# An antibody Fv against a beta/gamma crystallin

The chemical problem at this site on a beta/gamma crystallin is one of mixed surfaces. Its strands present aromatic rings and a lysine, while the adjoining loops offer prolines, small hydroxyl side chains and acidic groups. A binder has to cover the nonpolar parts without stranding polar groups that would otherwise bond to water. All structures and binding effects here are model predictions, and experiments might disagree.

Target sequence: MLRQIGLTWAAALLATMPLAAQDIMDGAAFDAHVTGRTITFRTDTTDVYGVERYMPGRRVMWSSVEGICQYGVWFESKGDICFRYDHDPEHKCWTIYDEPGGIRGVYTTSPPYTVIYEVPDADTPLICNDLSS

Starting Fv: VH: DVQLQESGPSLVKPSQTLSLTCSVTGDSISSGVWSWIRKFPGNRLEYMGYVSSFLGTFYNPSLKSRISITRDTSKNQYYLDLNSVTTEDTATYYCANSTDGYWGQGTLVTVSA VL: DIVLTQSPATLSVTPGNSVSLSCRASQSVIRYLHWYQQKSHESPRLLIKAASERASGIPSRFSGSGSGTDFTLSINSVETEDFGMYFCQQALGNLLTFGGGTKLEIK

Co-folded model of the target and the binder:
Amino acid sequence: MLRQIGLTWAAALLATMPLAAQDIMDGAAFDAHVTGRTITFRTDTTDVYGVERYMPGRRVMWSSVEGICQYGVWFESKGDICFRYDHDPEHKCWTIYDEPGGIRGVYTTSPPYTVIYEVPDADTPLICNDLSS
Amino acid sequence: DVQLQESGPSLVKPSQTLSLTCSVTGDSISSGVWSWIRKFPGNRLEYMGYVSSFLGTFYNPSLKSRISITRDTSKNQYYLDLNSVTTEDTATYYCANSTDGYWGQGTLVTVSA
Amino acid sequence: DIVLTQSPATLSVTPGNSVSLSCRASQSVIRYLHWYQQKSHESPRLLIKAASERASGIPSRFSGSGSGTDFTLSINSVETEDFGMYFCQQALGNLLTFGGGTKLEIK
């Protein structure tokens, strides 16, 4: 009867997998989640913090509540999803968590480590004001 | 070698606006996060808010109706305005760079009649 | 608001001995907790950022550990210049909050 012997190999492989890494989205998972969408983000204190459109080729357009649009690209770096906006040499990096209501981002470039949340089923338009600054 | 220095009145009457300036040397305020923090008698610290180029502006909800934080990048200065002060606003006010954890020396502001 | 509770409120130590200071958060701040030192009549000085990274110029006798809700600042072989107030500060989100402080004093 092979019932008591045959499963030791599978259990050993599962023990090596770190649990925390499974909650964090890599570039492929992020691409699958965001590309083709316009996503509204909120914070704890702001219902509409910003809106980001995700386009093919890992291209983005971000609009804050003030309606100033920033164009750029995103890429994966060191487990984060990083954004490089045109005219700004500083990369804006976020750790992206996959959560039941959508993604949660923690800004990691510098303190404060701002937390943003995807607003599910939002229809907030991406607005770029013609009058910049 | 970043230095922050608070300036403004040391005495303000109740119901007036408290206005402070932070002068920054050794770094440009056009990037990073630039904060105001106050320490009450008894050593309690309160984060008031910040101005930044990327993360926007944030105000502590307890102060939201009374506070304004603005900047002038050409002078490399940023400002605190706190309206309608009471004696409970008596504190040492610090400007600080939240990105690197540098603080000014602080300025004591007393609110009294 | 994320509440930070520091303990003990006061810690008396003979120079040369080692101490540990505790900071507990009311909810997880991941690793985004900083430690500051403030001596009398001085501005706060950043010691440790992001739970465990020593700030520039901070002696190696200072170390930080923890994640989530429980954080510790350790000082090996306390020197006379180390006496003063120690604050933790959480930096997750926009509303940064501070602990009530631990006073480190000579025994």

Numbering runs sequentially along each chain. Binder residues are labelled heavy or light, and each design is compared with its parent, the best design so far.

## The heavy loops and light CDR3

Swapping in two heavy-chain substitutions, valine 33 to tyrosine and serine 98 to glycine, is predicted to leave a far weaker binder. In the parent, heavy Val33 in CDR1 rests against target Pro112, and heavy Ser98 in CDR3 grazes target Pro111 and Pro112. The variant cannot be placed reliably. Tyrosine may crowd the prolines, or glycine may slacken its loop, but the two cannot be separated.

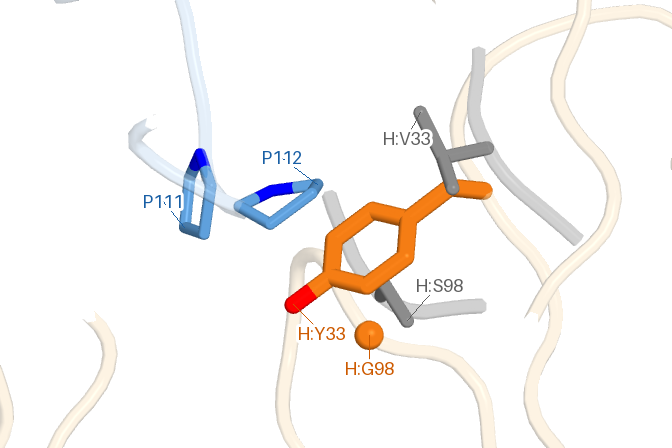
Heavy valine 33 to tyrosine and serine 98 to glycine beside target Pro111 and Pro112, with old side chains gray, new ones orange and target residues blue. Throughout, dashed lines are the polar contacts of just the one model drawn; the discussion ignores those that don't recur across predictions.

With heavy threonine 57 to isoleucine, the predicted grip neither tightens nor loosens appreciably. Neither residue keeps a consistent contact from this CDR2 position, so the added hydrocarbon apparently has nothing to cover. The parent stays.

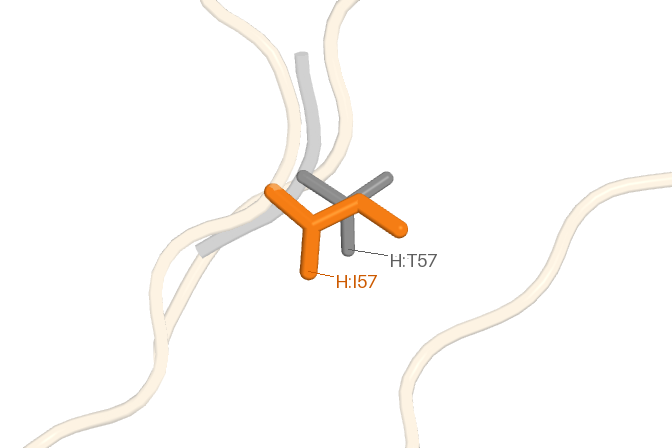
Heavy threonine 57 to isoleucine, with no target residue near enough to draw.

Light glycine 93 to tyrosine, in CDR3, strongly disfavors binding in the model. The glycine forms a main-chain hydrogen bond with target Tyr113, whereas the variant finds no dependable binding mode. Such a close backbone approach probably leaves little room for a ring.

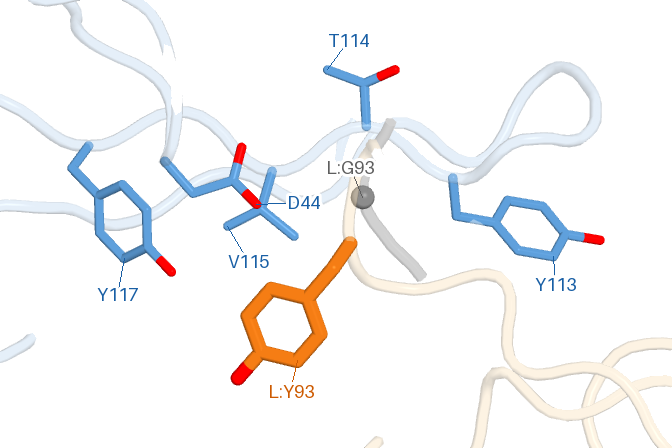
Light glycine 93 to tyrosine among target Asp44, Tyr113, Thr114, Val115 and Tyr117.

## Heavy CDR2 and its surroundings

The computed effect of heavy leucine 55 to glycine is favorable. The leucine lies against target Tyr107 and Pro112, with a backbone hydrogen bond to target Tyr49. Glycine bonds through the backbone to target Ser64 instead, and the whole pose shifts. Heavy Ser52 now hydrogen-bonds to target Tyr49, while heavy Tyr50 meets target Thr114 and takes over from light Asn94 as its hydrogen-bond partner. Removing the side chain seems to let the loop settle better, and this design becomes the parent.

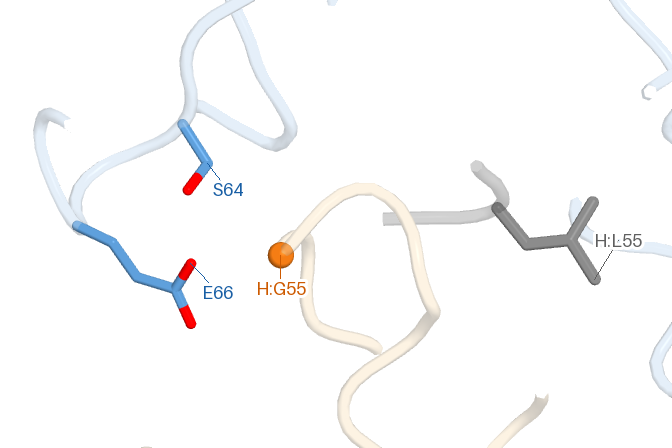
Heavy leucine 55 to glycine near target Ser64 and Glu66, with the old binder laid onto the new pose.

Introducing heavy tyrosine 50 to leucine with heavy tyrosine 59 to serine is expected to give a much weaker binder. Heavy Tyr50 covers target Pro112 and Thr114, hydrogen-bonding to the latter. Heavy Tyr59 leans on target Thr46 and makes a backbone hydrogen bond to target Thr45. No credible complex emerges without the two rings, though either loss or both could be responsible.

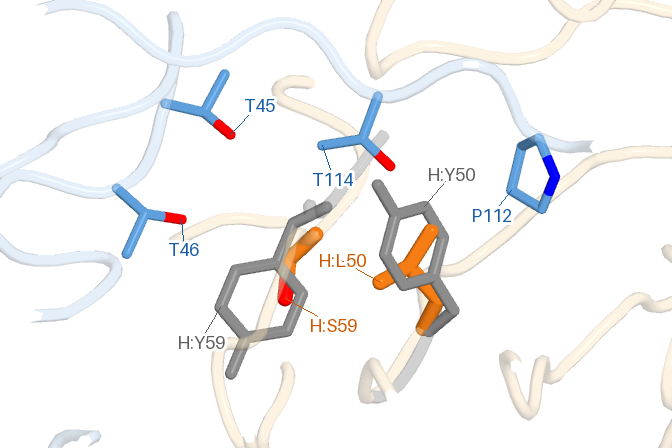
Heavy tyrosine 50 to leucine and tyrosine 59 to serine, with target Thr45, Thr46, Pro112 and Thr114.

When heavy serine 53 goes to asparagine and heavy phenylalanine 54 to glutamine, the modelled grip loosens sharply. The serine only brushes target Gln70 and Lys92, but the phenylalanine nestles among target Trp62, Tyr85, Lys92, Trp94 and Tyr107, with a backbone hydrogen bond to that Trp62. The variant's placement is uncertain. A polar amide in this largely aromatic pocket is the likelier cause, although neither substitution is tested alone.

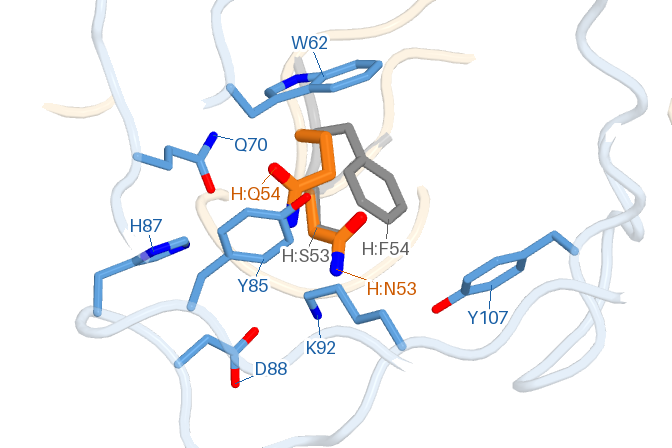
Heavy phenylalanine 54 to glutamine and serine 53 to asparagine, laid onto the parent's pose near target Trp62, Gln70, Tyr85, Lys92 and Tyr107.

## Light-chain contacts and the heavy CDR2 turn

Light tyrosine 32 to phenylalanine, in CDR1, favors predicted binding and is carried forward. Both rings sit against target Tyr113, so the contacts do not explain the gain. Possibly the hydroxyl was shedding water without finding a partner.

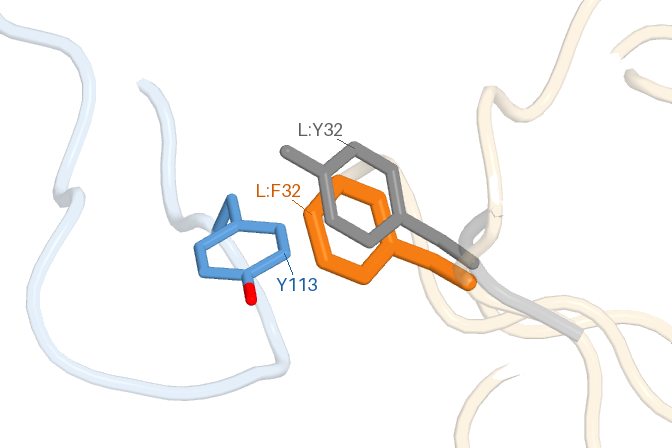
Light tyrosine 32 to phenylalanine beside target Tyr113.

The predicted effect of heavy glycine 56 to valine with light leucine 92 to methionine is severely detrimental. The glycine skims target Tyr49 and Ser64, the leucine skims target Tyr113, and the variant has no trustworthy pose. A branched valine could strain a turn that suits glycine, but the methionine may share the blame.

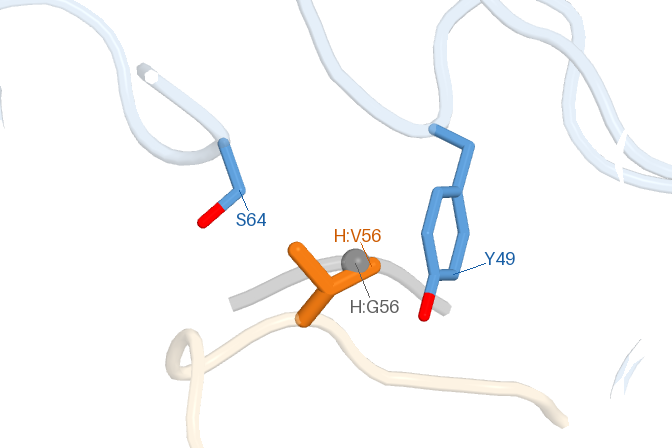
Heavy glycine 56 to valine near target Tyr49 and Ser64.

Swapping heavy phenylalanine 54 to tryptophan is predicted to leave a far weaker binder. The phenyl ring touches target Tyr49, Trp62, Tyr85, Lys92, Trp94 and Tyr107, and with an indole there the model cannot settle on a complex. This substitution stands alone, so being aromatic is evidently not enough: the pocket seems to select for size and shape.

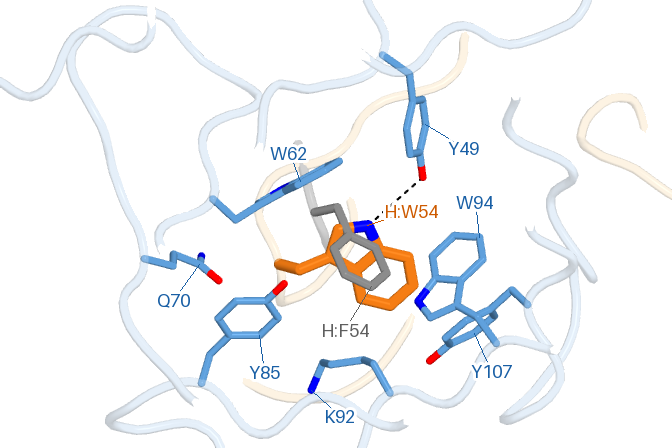
Heavy phenylalanine 54 to tryptophan among target Tyr49, Trp62, Gln70, Tyr85, Lys92, Trp94 and Tyr107.

With heavy glycine 55 back to leucine, the computed grip loosens greatly. The pose shifts, and leucine trades the backbone bond to target Ser64 for its former contacts with target Tyr49, Tyr107 and Pro112. Light Phe32 reaches target Val106, and light Ala91 pairs with target Tyr113. However, heavy Ser52 and Phe54 lose their contacts with target Tyr49, and heavy Tyr50 loses its bond to target Thr114. The seating that glycine permits appears to be worth more than leucine's own packing.

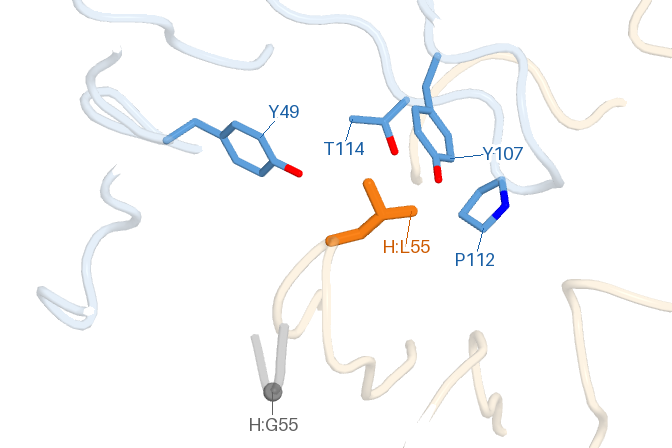
Heavy glycine 55 to leucine near target Tyr49, Tyr107, Pro112 and Thr114, with the old binder laid onto the new pose.

## The target's proline and threonine loops

Heavy tyrosine 50 to serine together with light alanine 91 to methionine has a roughly neutral influence on predicted binding. Serine gives up the tyrosine's contact with target Pro112 and its bond to target Thr114. In light CDR3, where alanine met target Pro111, methionine reaches target Pro112 and pairs backbones with target Tyr113. Heavy Thr99 also gains a hydrogen bond to the main chain of target Pro111. Gains may be offsetting losses, and neither substitution is kept.

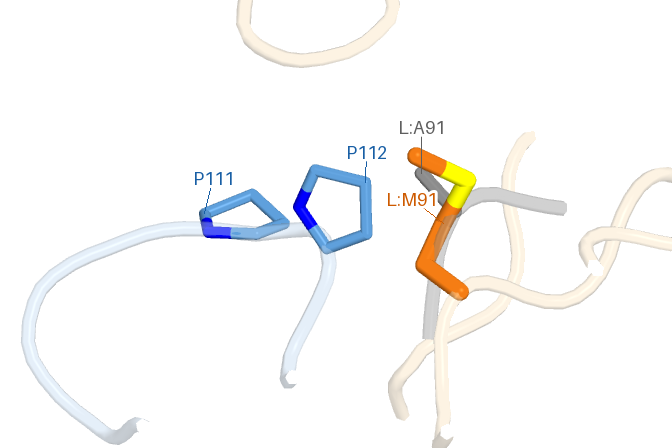
Light alanine 91 to methionine beside target Pro111 and Pro112.

The modelled effect of heavy serine 52 to threonine is about neutral. Both hydroxyls bond to target Tyr49, and threonine adds some packing against that ring to no clear benefit. The parent keeps serine.

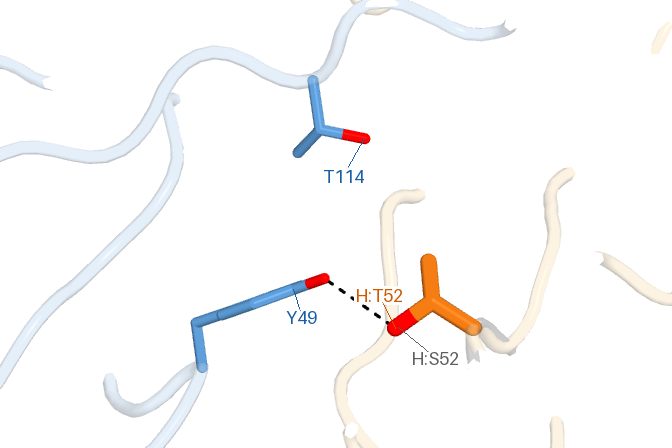
Heavy serine 52 to threonine near target Tyr49 and Thr114.

Putting in heavy tyrosine 59 to leucine is expected to leave a weaker binder. The backbone bond to target Thr45 survives, but the contact with target Thr46 goes, as does that between heavy Phe58 and target Thr43. The flat ring probably supports this stretch against the threonine loop better than leucine can.

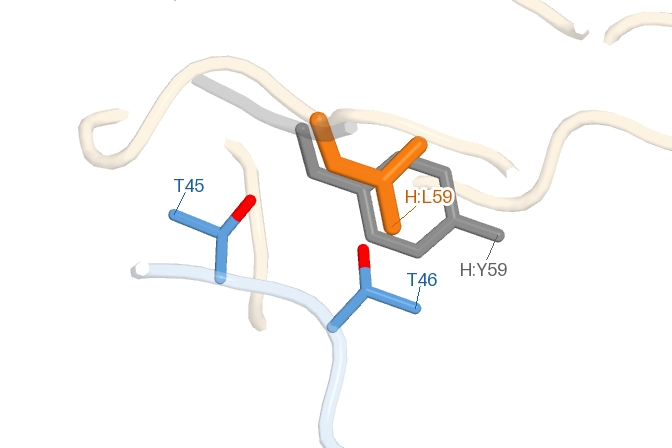
Heavy tyrosine 59 to leucine beside target Thr45 and Thr46.

Combining heavy threonine 57 to isoleucine with light alanine 91 to methionine tightens the predicted grip, making this design the parent. Heavy Thr57 by now has a backbone bond to target Thr46, which isoleucine keeps while adding nonpolar contact. Methionine again exchanges target Pro111 for Pro112 and pairs with the backbone of target Tyr113, as light Gly93 now does too. Heavy Ser98 and Thr99 engage the target prolines, while heavy Tyr50 loses target Pro112 and its bond to target Thr114, and heavy Phe54 leaves target Tyr49. Both substitutions appeared earlier in neutral designs, but in different settings, so neither can take sole credit.

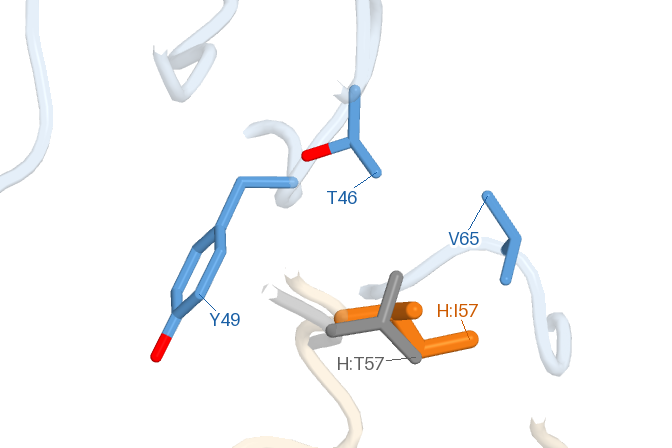
Heavy threonine 57 to isoleucine near target Thr46, Tyr49 and Val65.

Light glycine 93 to tryptophan heavily disfavors computed binding. The parent's main-chain bond to target Tyr113 gives way to a complex that cannot be modelled with confidence. As with tyrosine here, the ring presumably has no room.

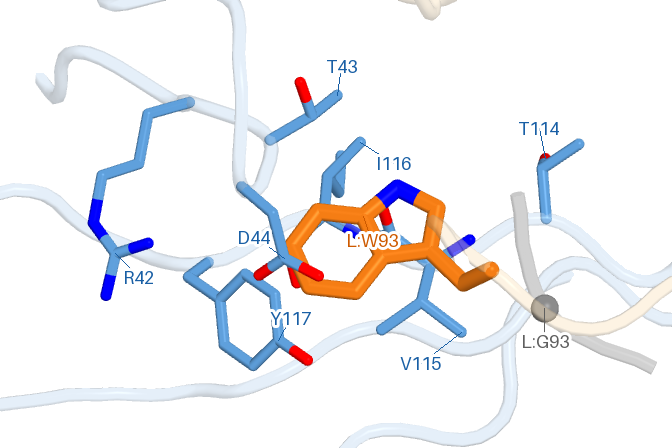
Light glycine 93 to tryptophan, laid onto the parent's pose near target Asp44, Thr114, Val115 and Tyr117.

## The assembled interface

The best design carries heavy Gly55 and Ile57 with light Phe32 and Met91. Its interface is confidently modelled, and it is predicted to bind far better than the start.

Final Fv: VH: DVQLQESGPSLVKPSQTLSLTCSVTGDSISSGVWSWIRKFPGNRLEYMGYVSSFGGIFYNPSLKSRISITRDTSKNQYYLDLNSVTTEDTATYYCANSTDGYWGQGTLVTVSA VL: DIVLTQSPATLSVTPGNSVSLSCRASQSVIRFLHWYQQKSHESPRLLIKAASERASGIPSRFSGSGSGTDFTLSINSVETEDFGMYFCQQMLGNLLTFGGGTKLEIK

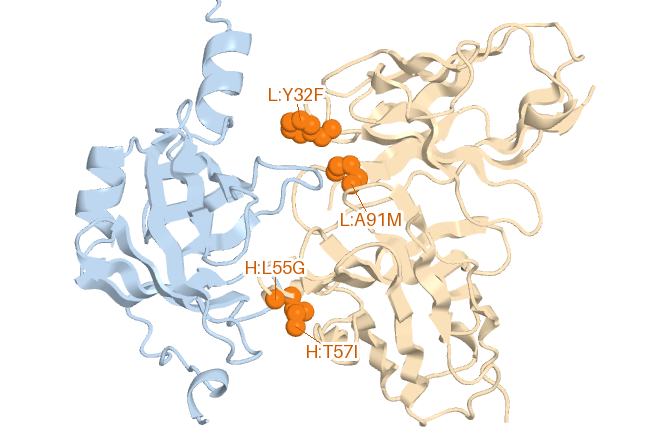
The whole final complex, with the target pale blue, the binder pale orange and side chains that differ from the start as orange spheres.

The predictions favor phenylalanine at heavy 54, filling the pocket of target Trp62, Lys92, Trp94 and Tyr107, with glycine beside it at heavy 55 and a small hydroxyl at heavy 52 for target Tyr49. Along target Thr43 to Thr46, they favor backbone hydrogen bonds backed by heavy Phe58 and the ring of heavy Tyr59. Heavy Arg71 adds a salt bridge to target Glu66, though its worth is untested.

Target Pro112 gathers nonpolar contacts from heavy Val33 and light Met91 and Leu96, with the methionine favored in company with heavy Ile57. Target Tyr113 is best served by a plain phenyl ring at light 32 and backbone pairing with light Met91 and Gly93.

The predictions argue against rings at light 93, tryptophan at heavy 54, and leucine at heavy 55 or 59. Bulk at heavy 33 or 56 and a polar side chain at heavy 54 are also suspect, on the weaker evidence of paired substitutions.